# Fitting a minibinder to a DMP19 domain protein

A tryptophan, with its broad indole ring, sat at the heart of this site, between a hydrophobic stretch of helix and a polar patch rich in asparagine. It belonged to our target, a DNA mimic protein DMP19 C-terminal domain-containing protein from Roseovarius. Every complex here was modeled, and every binding outcome was a prediction drawn from those models, with nothing measured.

The target sequence: MNLPDDPWNRFVLRAVEEAPQIEAEKPLYALFWYQSEVNNGGHLQYFLNVTEPGEWHIAVDAARSIGQDEVAANLAQAVALWESVEHRAPNTTEEFVDEALEDEFGHFDRKFYELEGPFRQAFENAIE

The starting minibinder, 82 residues long: MNEFDEGYEKIKKAKKEGNLDEYGQALKDLVELYEKKGDPDDPAVVSKLRHLKSLAEVFDIATPSQRKQLMLRFPVTPLLRR

Here is the predicted structure of the unmutated complex.
Amino acid sequence: MNLPDDPWNRFVLRAVEEAPQIEAEKPLYALFWYQSEVNNGGHLQYFLNVTEPGEWHIAVDAARSIGQDEVAANLAQAVALWESVEHRAPNTTEEFVDEALEDEFGHFDRKFYELEGPFRQAFENAIE
Amino acid sequence: MNEFDEGYEKIKKAKKEGNLDEYGQALKDLVELYEKKGDPDDPAVVSKLRHLKSLAEVFDIATPSQRKQLMLRFPVTPLLRR
Repeated sequence: MNLPDDPWNRFVLRAVEEAPQIEAEKPLYALFWYQSEVNNGGHLQYFLNVTEPGEWHIAVDAARSIGQDEVAANLAQAVALWESVEHRAPNTTEEFVDEALEDEFGHFDRKFYELEGPFRQAFENAIE
Repeated sequence: MNEFDEGYEKIKKAKKEGNLDEYGQALKDLVELYEKKGDPDDPAVVSKLRHLKSLAEVFDIATPSQRKQLMLRFPVTPLLRR
């Protein structure tokens, strides 16, 4: 099947070629990118790769808006940790990621992975 | 260098060369490796496998233009703890 009846696959293909076409889609794009980064390399990867200041706050709000309060709370706590890290070491780069920094974010990663099944379903419902 | 490192090197090589067919095959190979050798009780592995399977499926049905965008924009990196 070349384009399955899977809302996720349809959204991904649209998202890689197009910016959000309406304001209501912007939170979902931010949330999509959040889950993509975390599923690939955890919250630390997400924070190192995000290019827009405050995008993670949009993702928190988006998770809450689709009824995923536990995901939203987990991300909000990870954001607080990341902002604390930036305050202590404002020029942290990917090259200086070490085991201690990975351990600090590991708890948030594990929590997200436990929540991901219901999260994926809620996201798919929202993008129908 | 372990089998996972080799799998990711195929991804990096195909991306550097812009070889979409090779990239798609490398994605499928990596999915198979995680299915066979990944720890099914490790939530990070489960999450990574889901991500890779989704990407491989989408890549397989994508047009060449969409494949290029997926390769450029959709992250495929090793687990940080290896």

That tryptophan was the target's W33, and the binder met it with F74 and P75, in the loop after helix 4. Helix 4 itself lay against the target's L13, V16 and E17. The binder's helix 3 ran from the target's Y113 and E116, past N39 and N40, to N9 and P4. A script chose the mutations, and each variant was built on, and compared with, the best design so far.

## Q66→N

We began with Q66→N, and computed binding stayed about level. In helix 4, the binder's glutamine had rested against the target's L13 and E17 and hydrogen-bonded to E17. The shorter asparagine lost that bond but kept both neighbors and added V16. The bond appeared to be replaceable, and we stayed with the starting design.

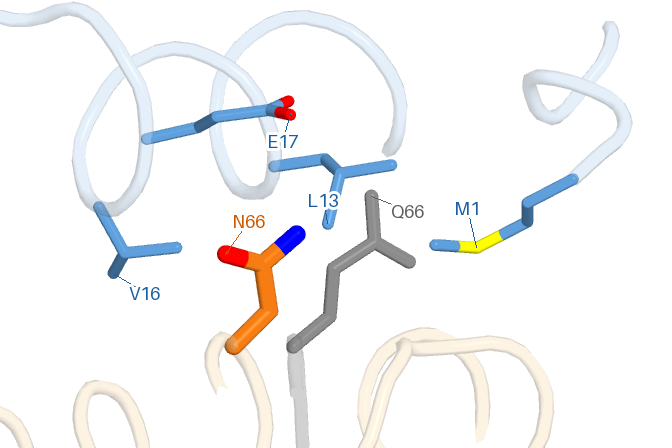
Q66→N, with the old side chain in gray, the new one in orange and the target's M1, L13, V16 and E17 in blue. The close-ups each come from a single predicted structure, whose polar contacts are dashed; the text goes by what most predictions agree on, which may be fewer bonds.

## H51→N

H51→N, in helix 3, also made little difference to the prediction. Histidine had lain against the target's S36, N39 and N40. Asparagine kept only N39 of these, but formed a hydrogen bond to the target's R120. A polar bond may have compensated for the lost ring surface. The mutation was not kept.

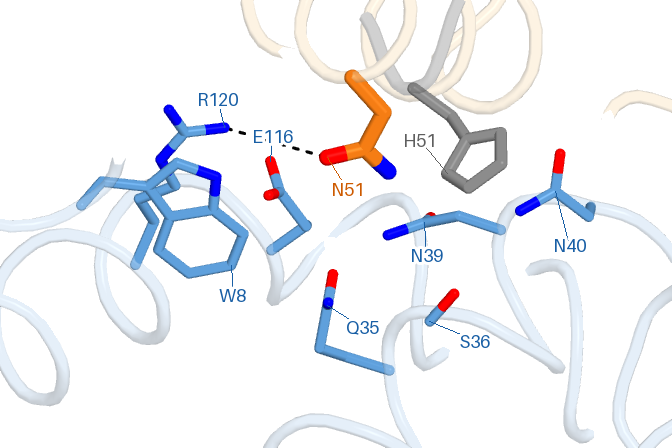
H51→N amid the target's S36, N39, N40 and R120.

## K48→F and H51→A

Combining K48→F with H51→A was predicted to weaken binding. The binder's lysine had hydrogen-bonded to the target's N40, including its backbone, with H51 a helical turn away. Neither new side chain could offer such bonds, so the pair plausibly left the asparagine patch short of partners. The model could not place this variant reliably, and neither mutation could be blamed alone.

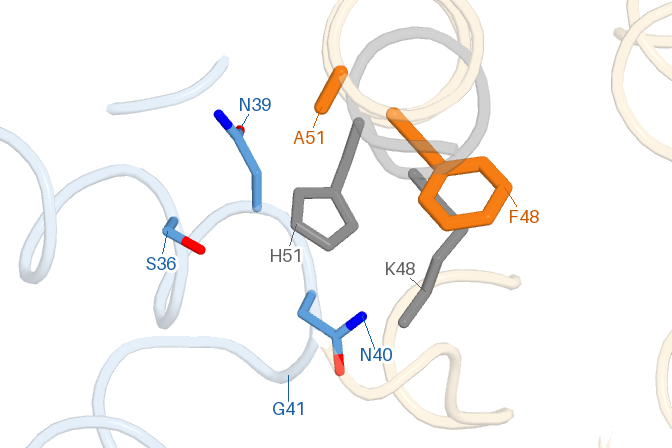
K48→F and H51→A beside the target's S36, N39, N40 and G41.

## S54→Y and P75→Y

The variant carrying S54→Y and P75→Y came out behind in the prediction. The serine, in helix 3, had hydrogen-bonded to the target's W8, while the loop proline had nestled against W33 and N40. Large rings may have crowded these spots, but without a trustworthy complex we could not tell which one mattered.

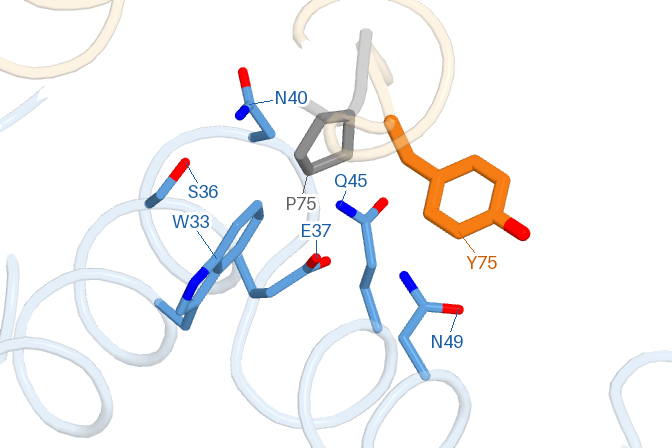
P75→Y near the target's W33, E37, N40 and Q45.

## S47→T and Q66→Y

With S47→T and Q66→Y, computed binding went down. The binder's S47, in helix 3, had touched the target's Y113 and hydrogen-bonded to E116. Threonine retained a hydroxyl but added a branch close to the backbone, and tyrosine brought extra bulk toward the target's L13 and E17. Either could have spoiled the fit; the binder's placement was too uncertain to say.

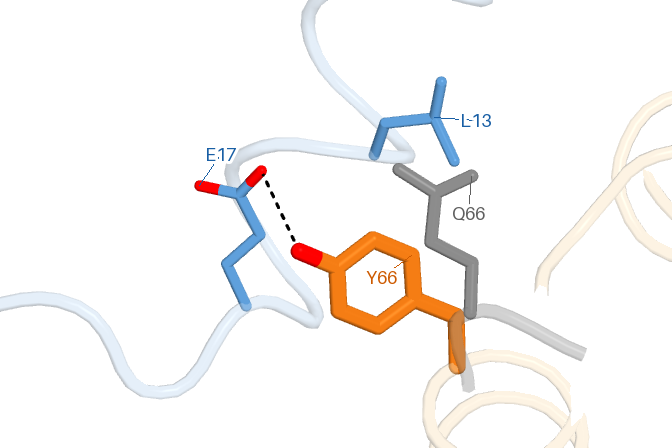
Q66→Y next to the target's L13 and E17.

## L70→R

L70→R made the design less likely to bind, by the model. This helix 4 leucine had made a hydrophobic contact with the target's V16. No dependable arrangement emerged for arginine, but a reasonable inference was that a nonpolar surface offered little to offset the cost of pulling a charge out of water.

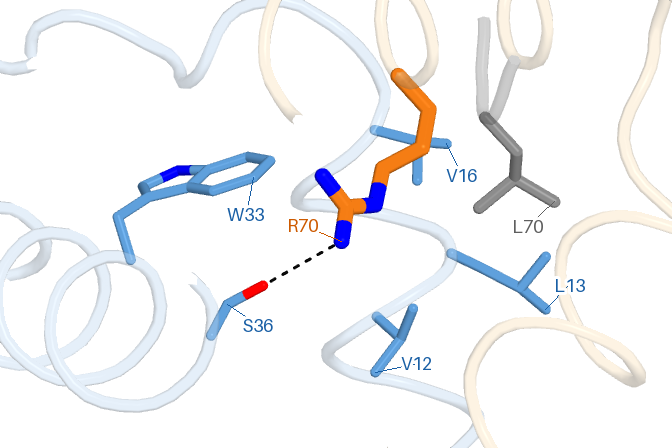
L70→R facing the target's V12, L13, V16 and W33.

## Q66→L and P75→T

Together, Q66→L and P75→T left predicted binding essentially unchanged. Leucine gave up the target's E17 and leaned on M1 and L13. Threonine left the target's W33, preserved the backbone hydrogen bond to N40, touched Q45 and bonded to N49. Meanwhile the binder's R73 lost its bonds to the target backbone. Gains and losses may have canceled, and neither mutation went forward.

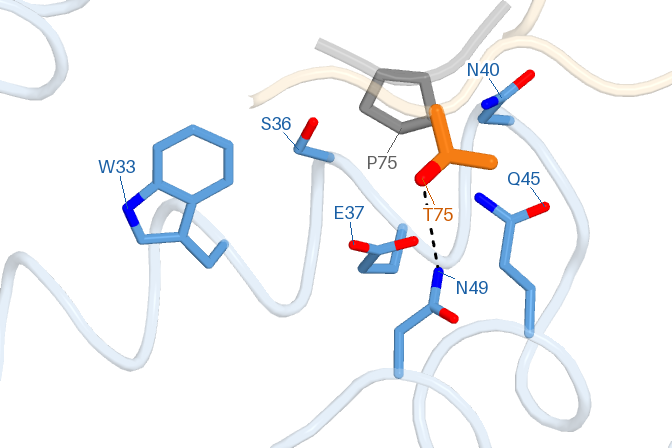
P75→T among the target's W33, N40, Q45 and N49.

## Q69→W

The calculation disfavored Q69→W. The binder's glutamine, on helix 4, had rested against the target's V16. Tryptophan might seem a natural partner for valine, yet the model found no convincing complex. Perhaps the wide, rigid ring could not settle where a slender chain had fitted.

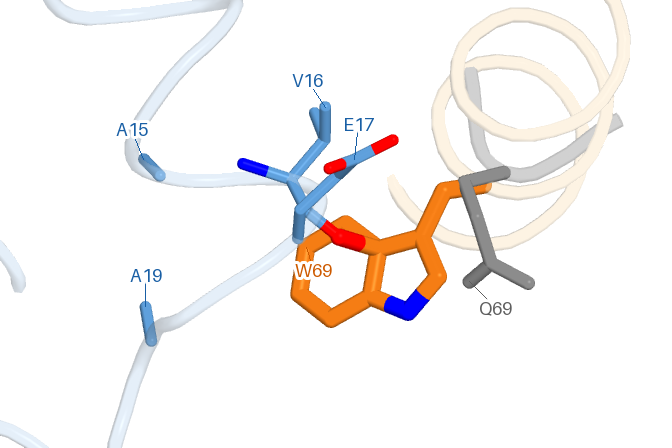
Q69→W by the target's A15, V16, E17 and A19.

## Q69→M

Q69→M, at the same position, came out about even in the prediction. Methionine touched the target's V16, just as glutamine had. A flexible, unbranched chain seemed to be tolerated, though making it more hydrophobic brought no evident benefit. The starting sequence remained the best design so far.

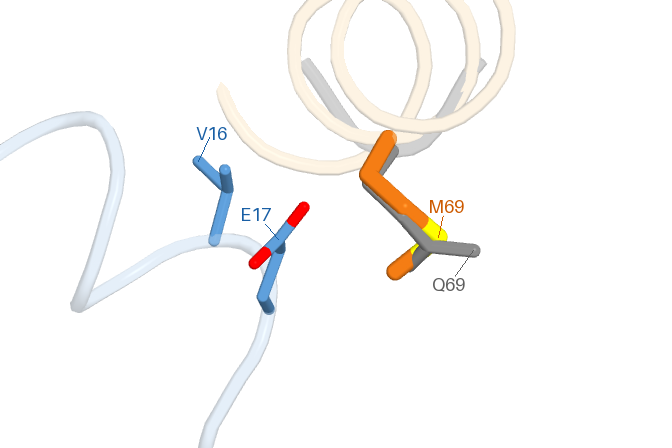
Q69→M alongside the target's V16 and E17.

## Q66→H and T77→S

With Q66→H and T77→S, computed binding went up sharply. Histidine lost glutamine's hydrogen bond to the target's E17 but spread across M1, L13, V16 and E17. In the loop, threonine had hydrogen-bonded to the target's N40 and Q45, whereas serine only grazed them.

Helix 3 changed its contacts too. The binder's P43, S47 and R50 came against the target's E114, E116 and R120, respectively, while K48 released N40. The binder may have settled more snugly overall, but we could not divide the credit between the mutations. Both were carried forward in the new best design so far.

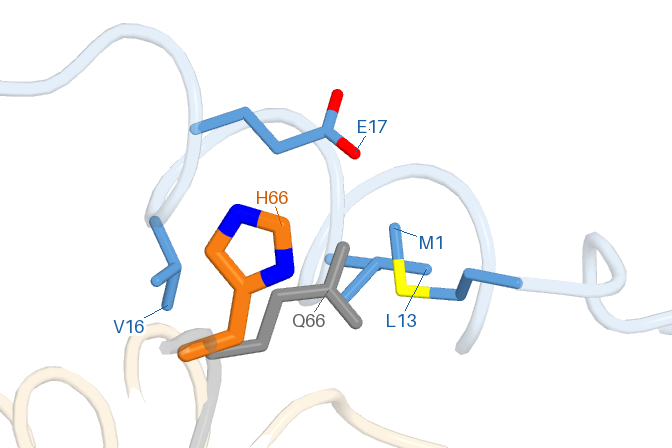
Q66→H with the target's M1, L13, V16 and E17.

## P43→R and S77→H

Adding P43→R and S77→H put the variant behind in the prediction. The helix 3 proline had touched the target's Y113 and E114. Arginine kept only Y113 and made no salt bridge with that glutamate, a reminder that nearby opposite charges need not pair. Histidine gained a backbone hydrogen bond with the target's Q45, apparently too little to offset the other changes.

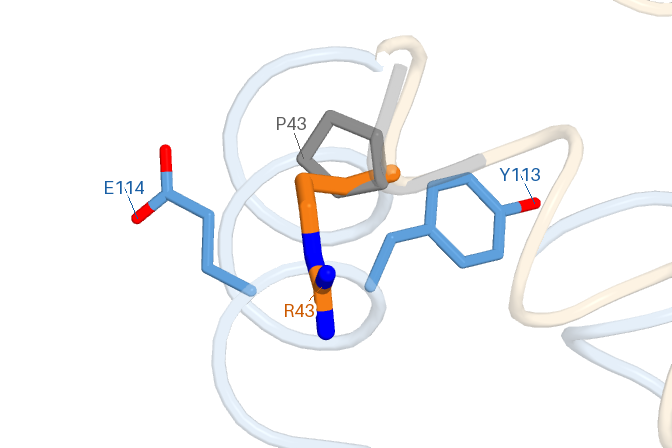
P43→R near the target's Y113 and E114.

## P43→M and P75→Q

The pair P43→M and P75→Q was strongly disfavored by the calculation. The local contacts did not explain this: methionine retained the target's Y113 and E114, and glutamine kept the backbone bond to N40 while adding E37. Elsewhere, the binder's S47 lost a hydrogen bond it had by then formed to the target's N39, and K48 returned to N40. Since proline restricts the backbone, replacing both may have loosened the binder's shape.

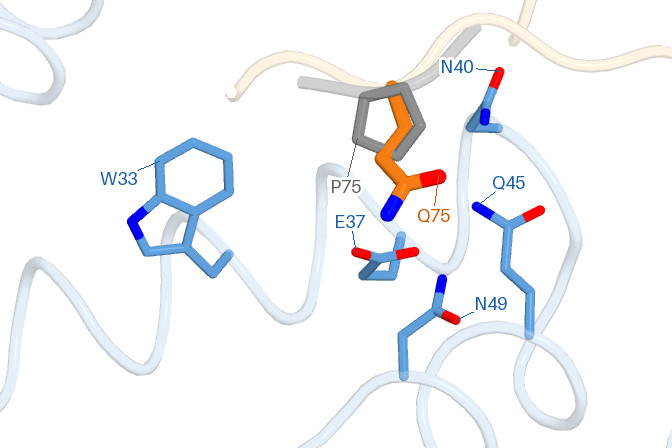
P75→Q beside the target's W33, E37, N40 and Q45.

## S77→A

S77→A was predicted to weaken binding severely. The binder's serine had only brushed the target's N40 and Q45, so its contacts gave no warning, and the alanine variant could not be positioned reliably. The hydroxyl, shared with the original threonine, may have helped shape the loop, though that remained a guess.

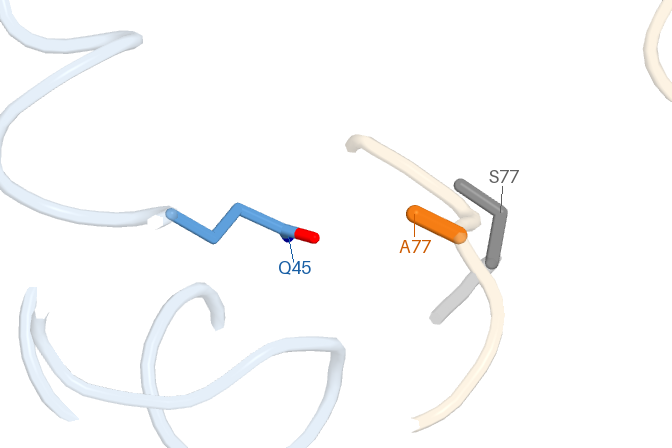
S77→A near the target's Q45.

## Q69→R

Q69→R was predicted to strengthen binding. Arginine kept glutamine's contact with the target's V16, added a hydrogen bond to that residue's backbone, and formed a salt bridge with E18.

This offered a way to read all the mutations at binder position 69. Tryptophan was probably too broad, methionine fitted but added nothing, and arginine joined a slender stem to a charged tip that found partners. One position along, at 70, arginine had been disfavored, so placement evidently mattered as much as charge. This variant became the best design so far.

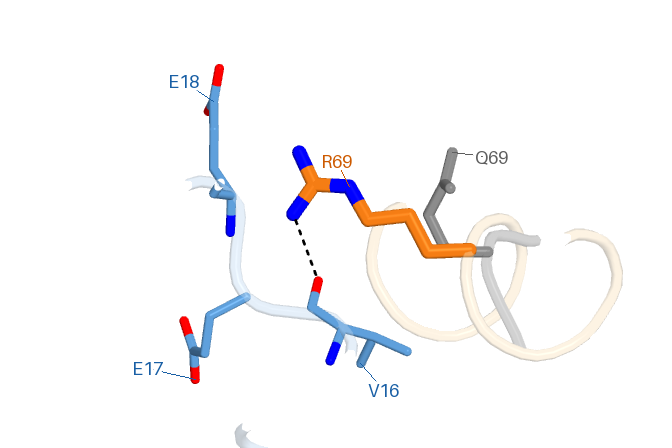
Q69→R with the target's V16, E17 and E18.

## S47→A

Computed binding fell steeply with S47→A. The binder's serine had hydrogen-bonded to the target's N39 and touched Y113 and E116. Alanine stayed against N39 and Y113 but lost the bond and the E116 contact. Along helix 3, H51 lost its bond to the target's S36, and K48 shifted toward N40. The small hydroxyl seemed to help hold this whole stretch in position.

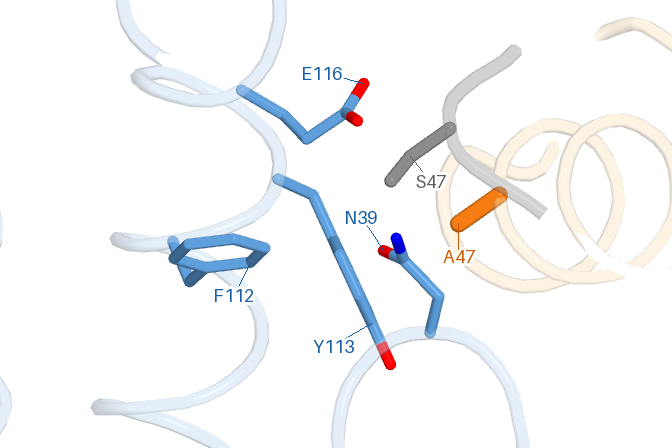
S47→A among the target's N39, F112, Y113 and E116.

## F74→Q

After F74→Q, the design was far less likely to bind, by the model. The loop phenylalanine had lain against the target's A15, V16, F32 and W33, a hydrophobic cluster well suited to an aromatic ring. Glutamine gave no credible complex, presumably because its polar amide could not replace that broad nonpolar surface.

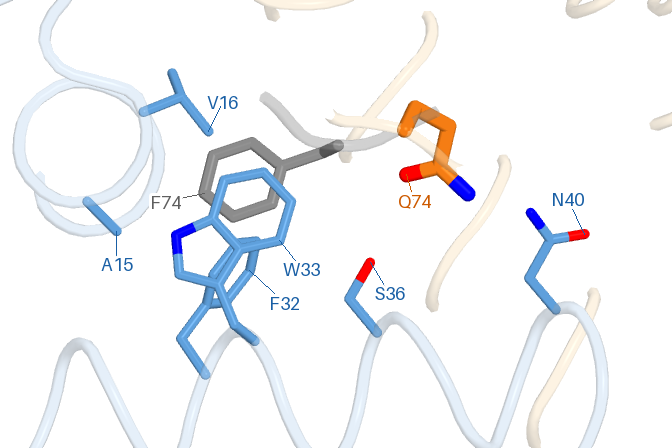
F74→Q facing the target's A15, V16, F32 and W33.

## S47→A and H66→Q

Pairing S47→A with H66→Q came out far behind in the prediction. Alanine again lacked the bond to the target's N39. The restored glutamine regained its hydrogen bond to the target's E17 but lost histidine's contact with V16. Because S47→A alone had already caused a large predicted drop, this variant revealed little about histidine's own contribution.

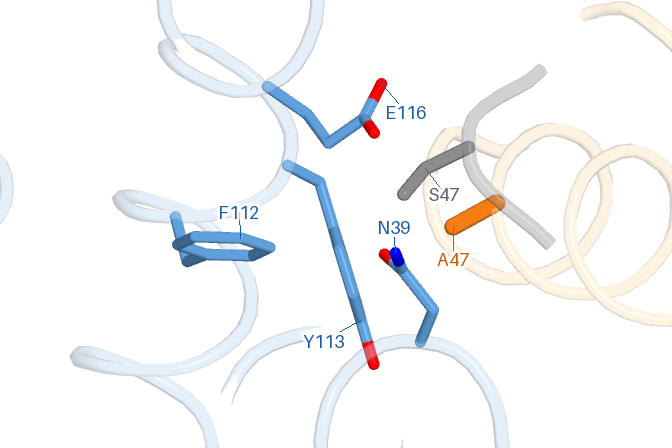
S47→A shown with the target's N39, F112, Y113 and E116.

## P43→L and S47→A

The calculation heavily disfavored P43→L with S47→A. Both original helix 3 residues had touched the target's Y113, and the model could not settle on a placement without them. Losing the serine hydroxyl could have been enough, leaving leucine's effect unresolved.

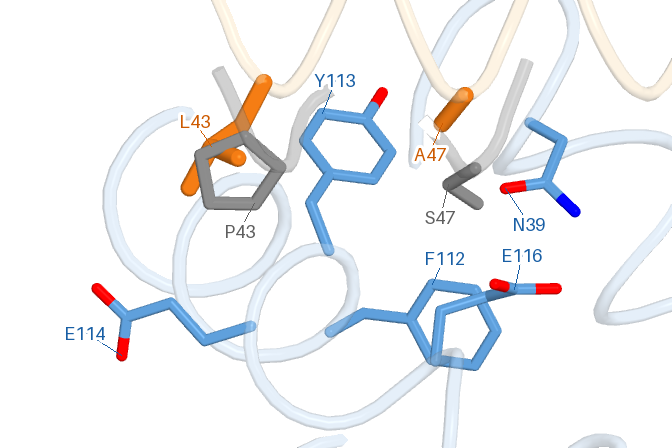
P43→L and S47→A beside the target's N39, Y113, E114 and E116.

## The design with Q66→H, Q69→R and T77→S

The best design overall carried Q66→H, Q69→R and T77→S. It came out far ahead of the start in the prediction, with a confidently modeled interface.

Its sequence: MNEFDEGYEKIKKAKKEGNLDEYGQALKDLVELYEKKGDPDDPAVVSKLRHLKSLAEVFDIATPSHRKRLMLRFPVSPLLRR

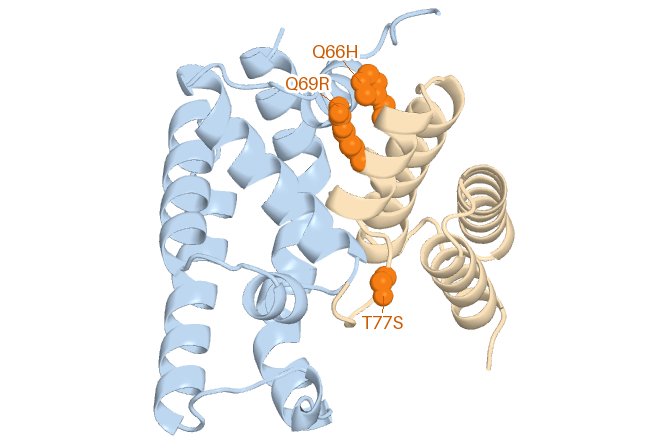
The whole final complex, with the target in pale blue, the binder in pale orange and the side chains that differ from the start as orange spheres.

## What the predictions favored for this target

The predictions favored nonpolar side chains on the target's hydrophobic patch: an aromatic ring at binder position 74 against F32 and W33, and leucine at 70 against V16. Glutamine at 74 and arginine at 70 were choices to avoid. At the edge of that patch, position 69 did best with arginine, long enough to reach the target's E18, and poorly with tryptophan.

On the polar side, the calculation favored serine at binder position 47, bonded to the target's N39, with K48 and H51 alongside. The binder's R50 paired with the target's E116 and V58 touched V12 and L13, although neither was mutated. Histidine at 66 and serine at 77 were favored as a pair, and alanine was strongly disfavored at both 47 and 77. The prolines at 43 and 75 looked safest left in place, though neither was changed alone. Overall, the models favored a covered hydrophobic patch, small hydroxyls preserved, and charge placed where it could reach a partner.